Antibody substitutions against an HTH cro/C1-type domain

The antibody Fv considered here covers a helical face and its neighbouring loops on an HTH cro/C1-type domain-containing protein, a surface that mixes charged, polar and hydrophobic side chains. The structures and binding effects described may be reasonable, but all are computed, not measured.

Target sequence: MRNRLRELRTERGWTQEELGNKLGVSRYAVLALETDKHDPSLDLAYRLSSVFRLPLEQIFDNPYWQE

Starting design: VH: QVQLVQSGAEVKKPGASVKVSCKASGYNLTTYDINWVRQATGQGLEWMGWMNPQLGWKGYAQKFQGRVTMTRNTSISTAYMELSSLRSEDTAVYYCARFYNEDEDSDLEGFDVWGQGTTVTVSS VL: QSVLTQPPSVSAAPGQKVTISCSGSSSNIGKHSVYWYQQLPGTAPKLLIYSNNKRPSGIPDRFSGSKSGTSATLGITGLQTGDEADYYCGTDTDGSTEFFVFGGGTKLTVL

Predicted starting complex, target first:
């Protein structure tokens, strides 16, 4: 799933390990998300929304509503 | 007591497959990643891949892409690594290890718990 | 050859100090935490050092770790014959499939 996770994380000065700790996952899971290797569950997506304080649409591209 | 207990030694012929099990006890398997590491006789440790048992997410070192499959059965607290198309150079001890990572109560991180190892011998 | 370079062996007398180096690059040691693992003969590896310089509970303070730039060092003081083992550094990497790497290992002999 196309996303802005790397940008949003680096803007806040967080390492992948630091983001992983905020989400309760390893750096490997963060890397897999950032590189589009796996889609997040809805639960994980809302955790990301909470951690970044952004709506999901500002974190992940919605491929069904793109122009 | 937290531990990982692996299945017993295997003897295989070239071209066969082997599936090594890794049973977690004393903690919830889904809490931490499981990594697989192998070591040929007299050689160093070689990282094979990782799995998040909760999400079912996994990744494999390039050397093993197409030959390795990592799975789990959370209901019996067991992770698995299957290696196919075995060759003599796959003769090694195979370890599972959990990756403990920092949480609110601890800053510990790393492969803190290892299985005892499973010897796989590939010979004709 | 391993991406992380360690000397193949080191030796010192009981009571002495030894250091084991681990040389990497900016894409591994340079940006990620370094771990050290001890492997006694015939046993599984054991976590010795994490986060470059921290010890898990039960590891004596004569084991120490440090990191500078793209290199890391394990220090062992007050050497004991029971310290004879293989020692591996390890760290994450920025590869697309290679997420972790071990050094080639160092055999410590206590003479």
């Amino acid at each position: 799933m196309r996303n802005r996770l790397r940008e949003l994380r680096t803007e806040r000065g967080w390492t992948q390990e630091e983001l992983g700790n905020k989400l309760g996952v390893s750096r490997y899971a963060v890397l897999a998300l950032e590189t589009d290797k796996h889609d997040p569950s809805l639960d994980l997506a809302y955790r990301l929304s909470s951690v970044f304080r952004l709506p999901l649409e500002q974190i992940f591209d919605n491929p069904y509503w793109q122009e | 007591q937290v531990q990982l207990v692996q299945s017993g030694a295997e003897v295989k012929k070239p071209g066969a497959s082997v599936k090594v099990s890794c049973k977690a006890s004393g903690y919830n398997l889904t809490t931490y990643d499981i990594n697989w590491v192998r070591q040929a006789t007299g050689q160093g440790l070689e990282w094979m891949g990782w799995m998040n048992p909760q999400l079912g997410w996994k990744g494999y070192a390039q050397k093993f892409q197409g030959r390795v499959t990592m799975t789990r059965n959370t209901s019996i607290s067991t992770a698995y690594m299957e290696l196919s198309s075995l060759r003599s150079e796959d003769t090694a001890v195979y370890y599972c290890a959990r990756f403990y990572n920092e949480d609110e109560d601890s800053d510990l991180e790393g492969f803190d718990v290892w299985g005892q190892g499973t010897t796989v011998t590939v010979s004709s | 050859q391993s991406v992380l370079t360690q000397p193949p062996s080191v030796s010192a007398a009981p009571g002495q100090k030894v250091t084991i180096s681990c040389s990497g690059s900016s894409s591994n040691i340079g940006k990620h935490s370094v771990y050290w693992y001890q492997q006694l003969p015939g046993t599984a590896p054991k976590l010795l050092i994490y986060s470059n310089n921290k010890r898990p509970s039960g590891i004596p303070d004569r084991f120490s770790g440090s990191k500078s730039g793209t290199s890391a060092t394990l220090g062992i003081t007050g050497l004991q014959t029971g310290d004879e083992a293989d020692y591996y550094c390890g760290t994450d990497t920025d590869g697309s499939t290679e997420f972790f790497v071990f050094g080639g290992g160092t055999k410590l002999t206590v003479l």

The prefixes H: and L: mark the binder's heavy and light chains, and target residues have no prefix. Numbering is sequential along each chain. Each trial is compared with the template, meaning the best design so far.

Q: What follows from changing L:His32 to Tyr in CDR-L1?

A: The substitution is predicted to stabilize the complex and enters the template. Histidine hydrogen-bonds to Glu17 and lies against Arg27, whereas tyrosine keeps only the Arg27 contact. The hydrogen bond therefore seems dispensable, and the larger ring may offer the arginine a better surface.

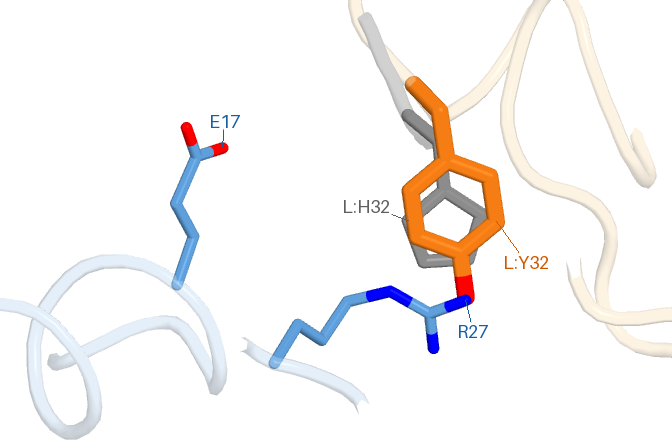
L:His32 to Tyr beside Glu17 and Arg27, with the old side chain gray, the new one orange and target residues blue. Here and below, any dashes link polar atoms that lie close in one sampled model; the text counts only contacts that most of the models share.

Q: How does L:Tyr32 to Phe fare together with L:Asp92 to Gln in CDR-L3?

A: The pair ranks worse. Aspartate forms a salt bridge with Arg27, hydrogen-bonds to Tyr28 and rests against both. In the variant the binder sits differently, with glutamine grazing Lys37 and phenylalanine making no lasting contact. Losing the charge is a plausible cause, but the missing tyrosine hydroxyl may also matter.

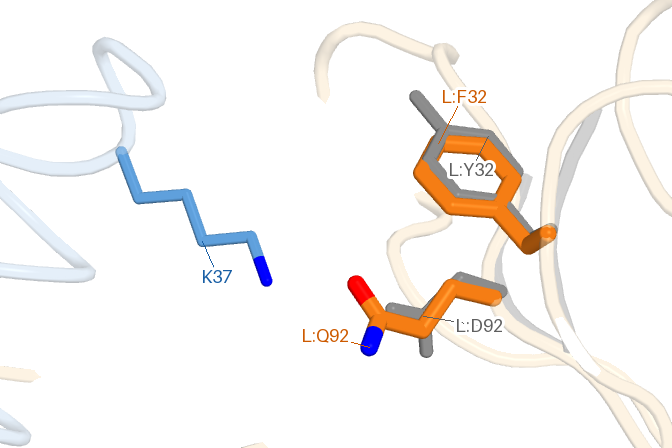
L:Asp92 to Gln and L:Tyr32 to Phe with Lys37, the old binder overlaid on the new pose.

Q: Does H:Asp107 to Ser in CDR-H3 make a difference?

A: It ranks about the same, and the template stays. Neither side chain engages the target consistently, which probably explains why this charge matters little.

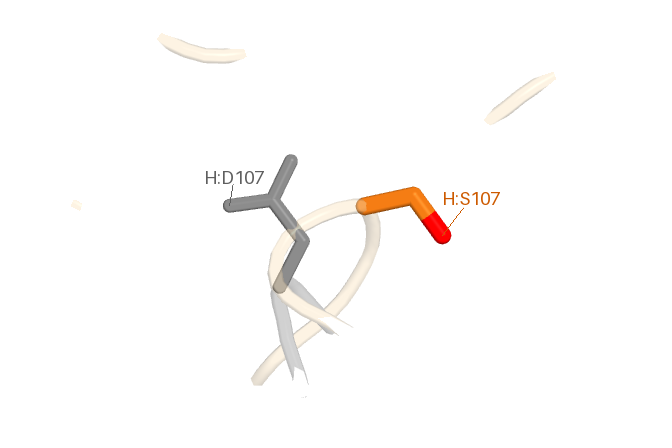
H:Asp107 to Ser, with no target residue near enough to show.

Q: What about H:Asp33 to Glu in CDR-H1, with H:Asn101 to Ser in CDR-H3?

A: Together they are predicted to destabilize the complex. Glutamate keeps aspartate's hydrogen bond to Ser26, adds one to its backbone and packs against it. Serine, like asparagine, hydrogen-bonds to Asn21. These contacts do not explain the decline, and they show that added interactions need not improve a design.

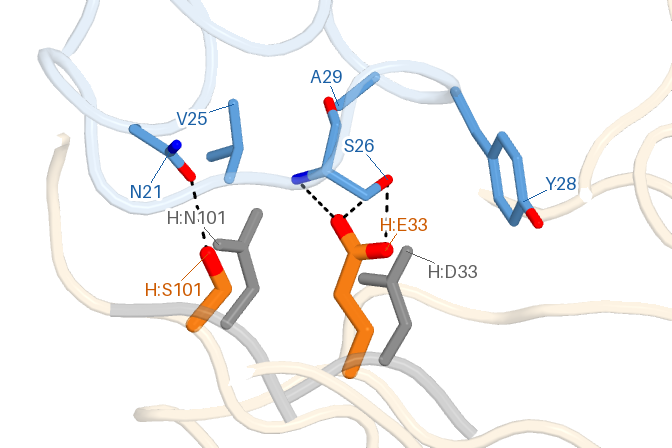
H:Asp33 to Glu and H:Asn101 to Ser among Asn21, Val25, Ser26, Tyr28 and Ala29.

Q: Where does L:Tyr32 to Gln rank?

A: It ranks far worse. Tyrosine lies against Arg27, but with glutamine the binder cannot be placed reliably. A flexible amide is apparently a poor replacement for an aromatic face beside arginine's flat, charged end.

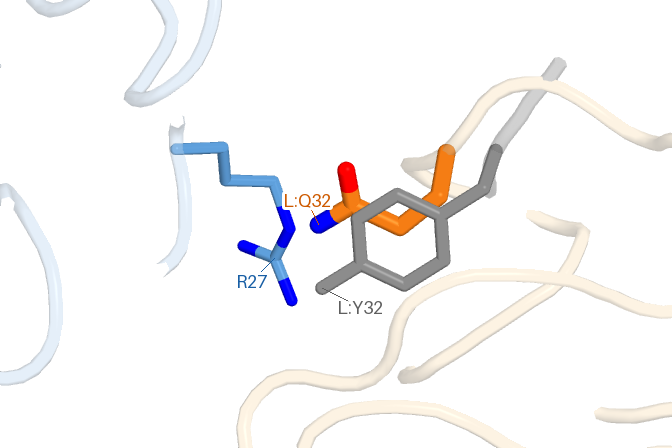
L:Tyr32 to Gln next to Arg27.

Q: What is the effect of H:Trp57 to Thr in CDR-H2?

A: It is predicted to destabilize the complex greatly. Tryptophan covers a mostly hydrophobic patch formed by Ala29, Ala32, Leu33, His38, Pro40 and Leu44. The variant has no dependable binding arrangement, presumably because threonine is too small to span that patch.

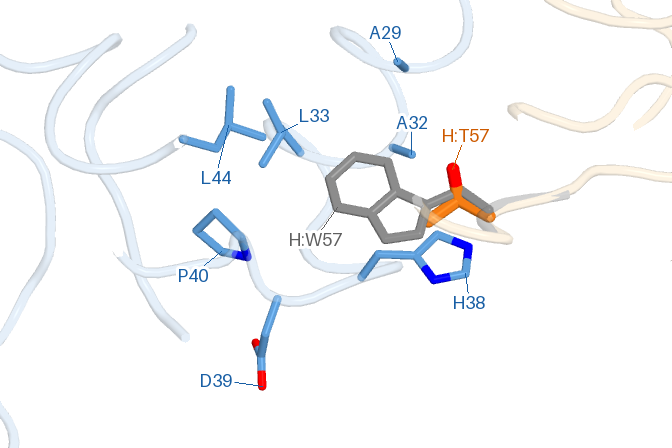
H:Trp57 to Thr, overlaid on the earlier pose, with Ala29, Leu33, His38, Pro40 and Leu44.

Q: What happens when L:Asp92 to Glu lengthens the acidic side chain?

A: The design ranks worse. The Arg27 salt bridge and the packing against Arg27 and Tyr28 survive, but the hydrogen bond to Tyr28 disappears. Charge alone seems insufficient, as the shorter aspartate can serve both partners.

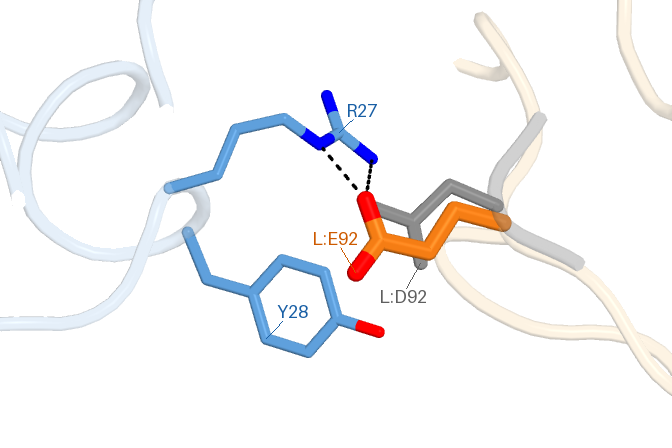
L:Asp92 to Glu beside Arg27 and Tyr28.

Q: How do H:Asp33 to Thr and L:Tyr32 to Asp perform together?

A: They rank far worse. The original residues supply the Ser26 hydrogen bond and the ring against Arg27, and the variant finds no convincing position on the target. Either loss could be responsible.

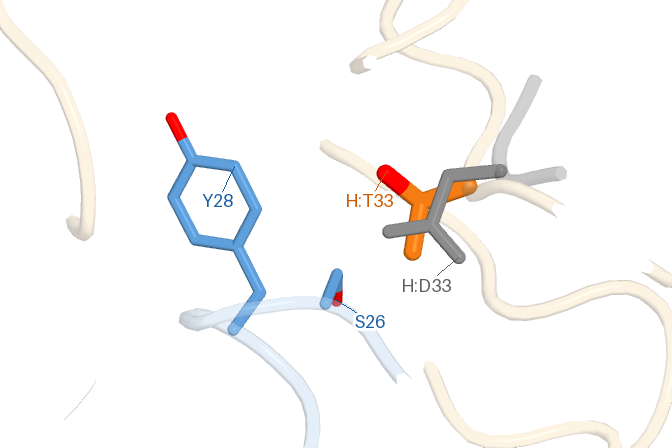
H:Asp33 to Thr near Ser26 and Tyr28.

Q: And H:Trp50 to Met in CDR-H2, combined with L:Tyr32 to Glu?

A: A large destabilization is predicted. In the template, tryptophan rests on Tyr28 and Ala29, and tyrosine on Arg27. With both rings gone, the placement is too uncertain to assign contacts. An acid that might pair with Arg27 evidently does not compensate, and the tryptophan's own share remains unknown.

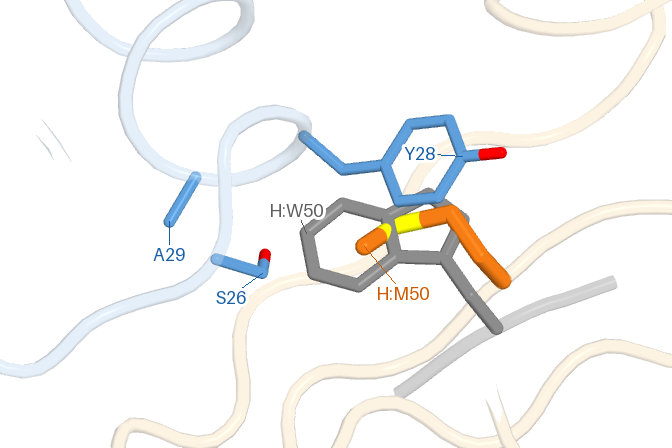
H:Trp50 to Met with Ser26, Tyr28 and Ala29.

Q: What comes of H:Asn52 to Ile plus H:Leu55 to Pro, both in CDR-H2?

A: This trial ranks far worse. Asparagine only brushes Val25, as leucine does Leu44, yet the variant has no reliable pose. Such light contacts explain little. Proline's restricted backbone or the loss of asparagine's polar group might reshape the loop carrying H:Trp57.

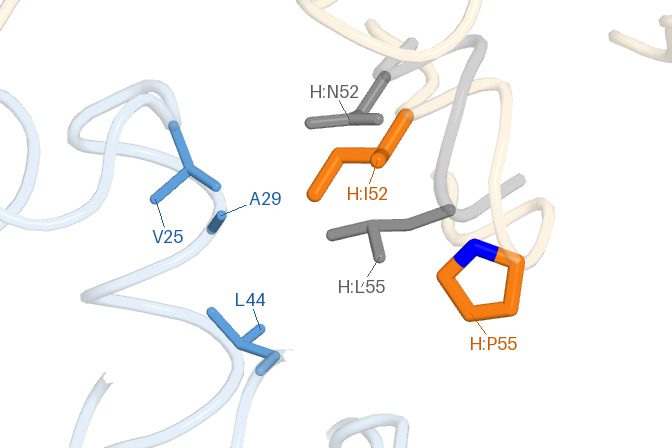
H:Asn52 to Ile and H:Leu55 to Pro near Val25, Ala29 and Leu44.

Q: How does the complex respond to H:Asp33 to Asn?

A: It is predicted to be strongly destabilized. Aspartate hydrogen-bonds to Ser26, while the similarly sized asparagine leaves the binder without a trustworthy placement. This suggests that the carboxylate itself matters, perhaps as a better acceptor for the serine hydroxyl.

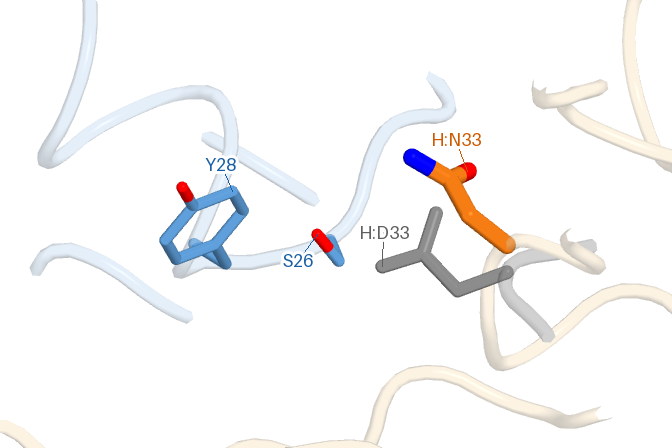
H:Asp33 to Asn beside Ser26 and Tyr28.

Q: What do H:Lys58 to Arg in CDR-H2 and L:Thr93 to Val in CDR-L3 do together?

A: The combination ranks worse. Before and after, the heavy-chain position only skims His38 and the light-chain position Arg27. H:Asn101 even gains a hydrogen bond to the Val25 backbone, so the contacts offer no clear reason.

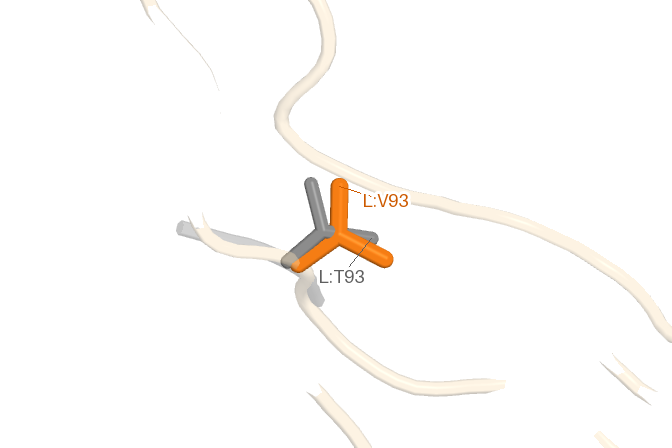
L:Thr93 to Val, with no target residue within drawing range.

Q: What is the result of L:Phe99 to Pro in CDR-L3?

A: It ranks better and is carried forward. Proline retains phenylalanine's packing against Tyr28 and Leu31, and the backbone here gains a hydrogen bond to Arg27. Proline has no amide hydrogen to donate, so it may help by holding its carbonyl toward the arginine.

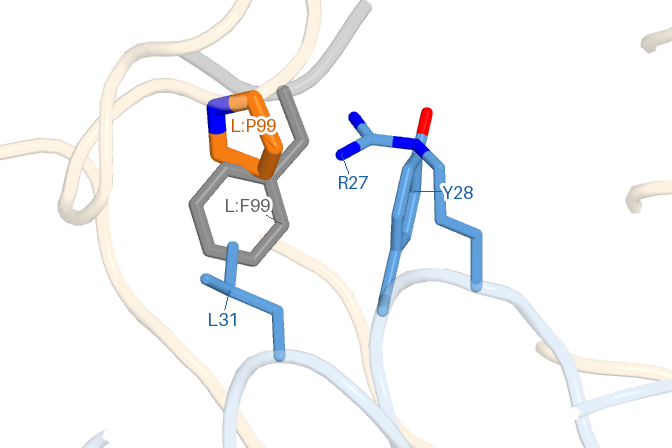
L:Phe99 to Pro with Arg27, Tyr28 and Leu31.

Q: How does H:Trp57 to Phe fare alongside L:Ser96 to Glu in CDR-L3?

A: The pair is predicted to stabilize the complex, and both join the template. Phenylalanine gives up Pro40 but still covers Ala29, Leu33, His38 and Leu44, while H:Leu55 now settles against Leu44. Serine scarcely reached Leu31, whereas glutamate lies against Thr35. A smaller aromatic ring appears adequate, though neither substitution can be credited alone.

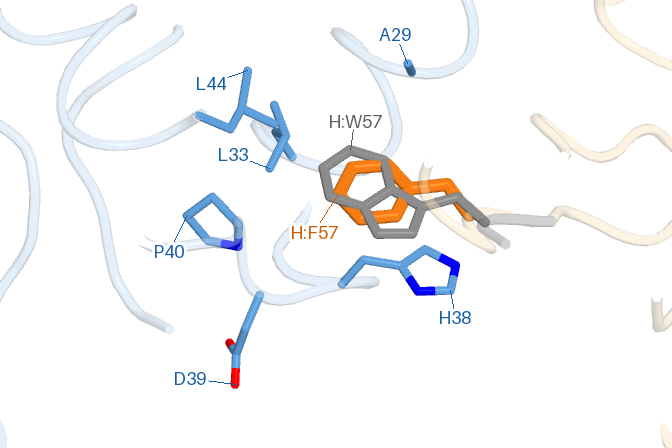
H:Trp57 to Phe among Ala29, Leu33, His38, Asp39, Pro40 and Leu44.

Q: Where does H:Leu108 to Gly in CDR-H3 leave the design?

A: Its rank is essentially unchanged, and the template keeps leucine. Neither residue holds a contact with the target, so this side chain probably contributes little.

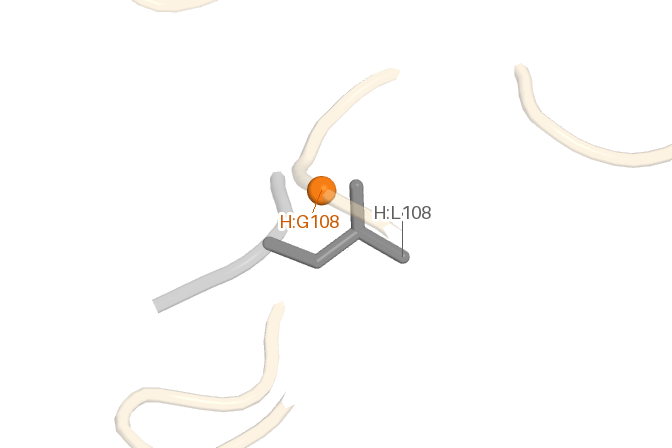
H:Leu108 to Gly, with no target residue close enough to appear.

Q: What follows from H:Phe57 to Ile together with L:Pro99 to Ile?

A: The design ranks far worse. H:Ile57 keeps Leu33 and His38 but loses Ala29 and Leu44, and H:Leu55 also stops packing against Leu44. L:Ile99 preserves the backbone bond to Arg27 and the Tyr28 contact. Poorer coverage of the hydrophobic patch is the visible suspect, although losing proline's rigidity could contribute.

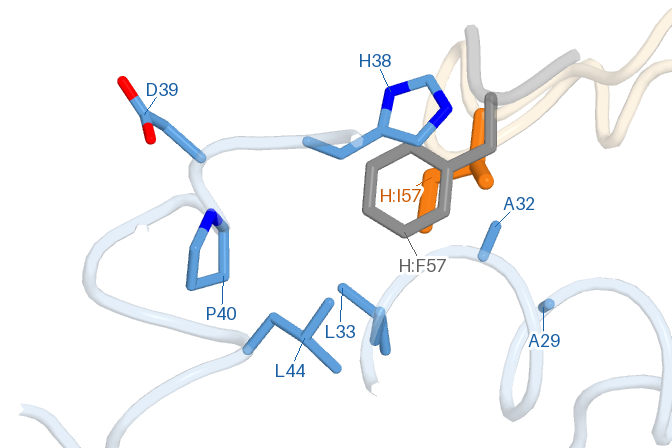
H:Phe57 to Ile near Ala29, Leu33, His38 and Leu44.

Q: What is the effect of H:Asn52 to Asp?

A: Predicted stability is about level, so the template is retained. Both residues merely brush Val25, and this peripheral site seems to tolerate a charge when the shape is preserved.

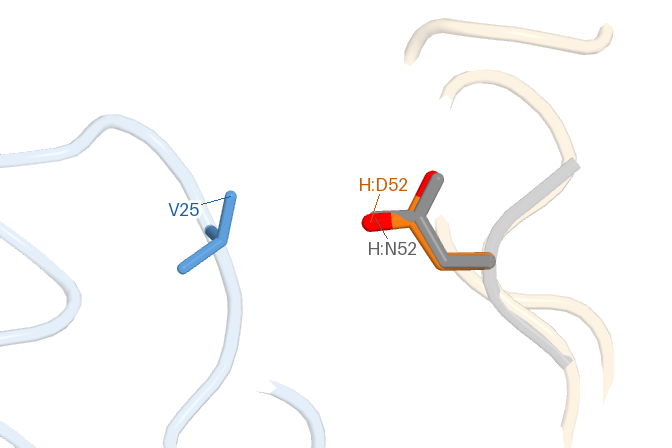
H:Asn52 to Asp beside Val25.

The best design overall carries L:His32 to Tyr, L:Phe99 to Pro, H:Trp57 to Phe and L:Ser96 to Glu. It ranks far better than the start, and its interface is predicted with moderate confidence.

Final design: VH: QVQLVQSGAEVKKPGASVKVSCKASGYNLTTYDINWVRQATGQGLEWMGWMNPQLGFKGYAQKFQGRVTMTRNTSISTAYMELSSLRSEDTAVYYCARFYNEDEDSDLEGFDVWGQGTTVTVSS VL: QSVLTQPPSVSAAPGQKVTISCSGSSSNIGKYSVYWYQQLPGTAPKLLIYSNNKRPSGIPDRFSGSKSGTSATLGITGLQTGDEADYYCGTDTDGETEPFVFGGGTKLTVL

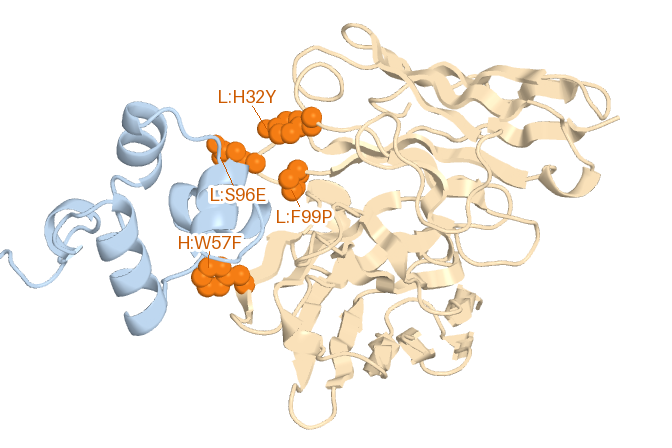
The final complex, with the target pale blue, the binder pale orange and side chains that differ from the start as orange spheres.

Around the target's Arg27 and Tyr28, the predictions favor an aromatic L:Tyr32, a short acidic L:Asp92 that reaches both, and L:Pro99 with its backbone hydrogen bond. At Ser26 they favor the carboxylate of H:Asp33. Over Ala29, Leu33, His38 and Leu44 they favor an aromatic ring such as H:Phe57, supported by H:Leu55. H:Trp50 and L:Glu96 add packing, and the backbones of H:Lys58 and L:Thr93 add hydrogen bonds, though none of these is tested alone.

The predictions disfavor glutamine in place of L:Tyr32, lengthening L:Asp92, neutralizing H:Asp33, and small or branched side chains in place of H:Phe57. Changes at H:Asp107 and H:Leu108, which lack lasting target contacts, are expected to matter little.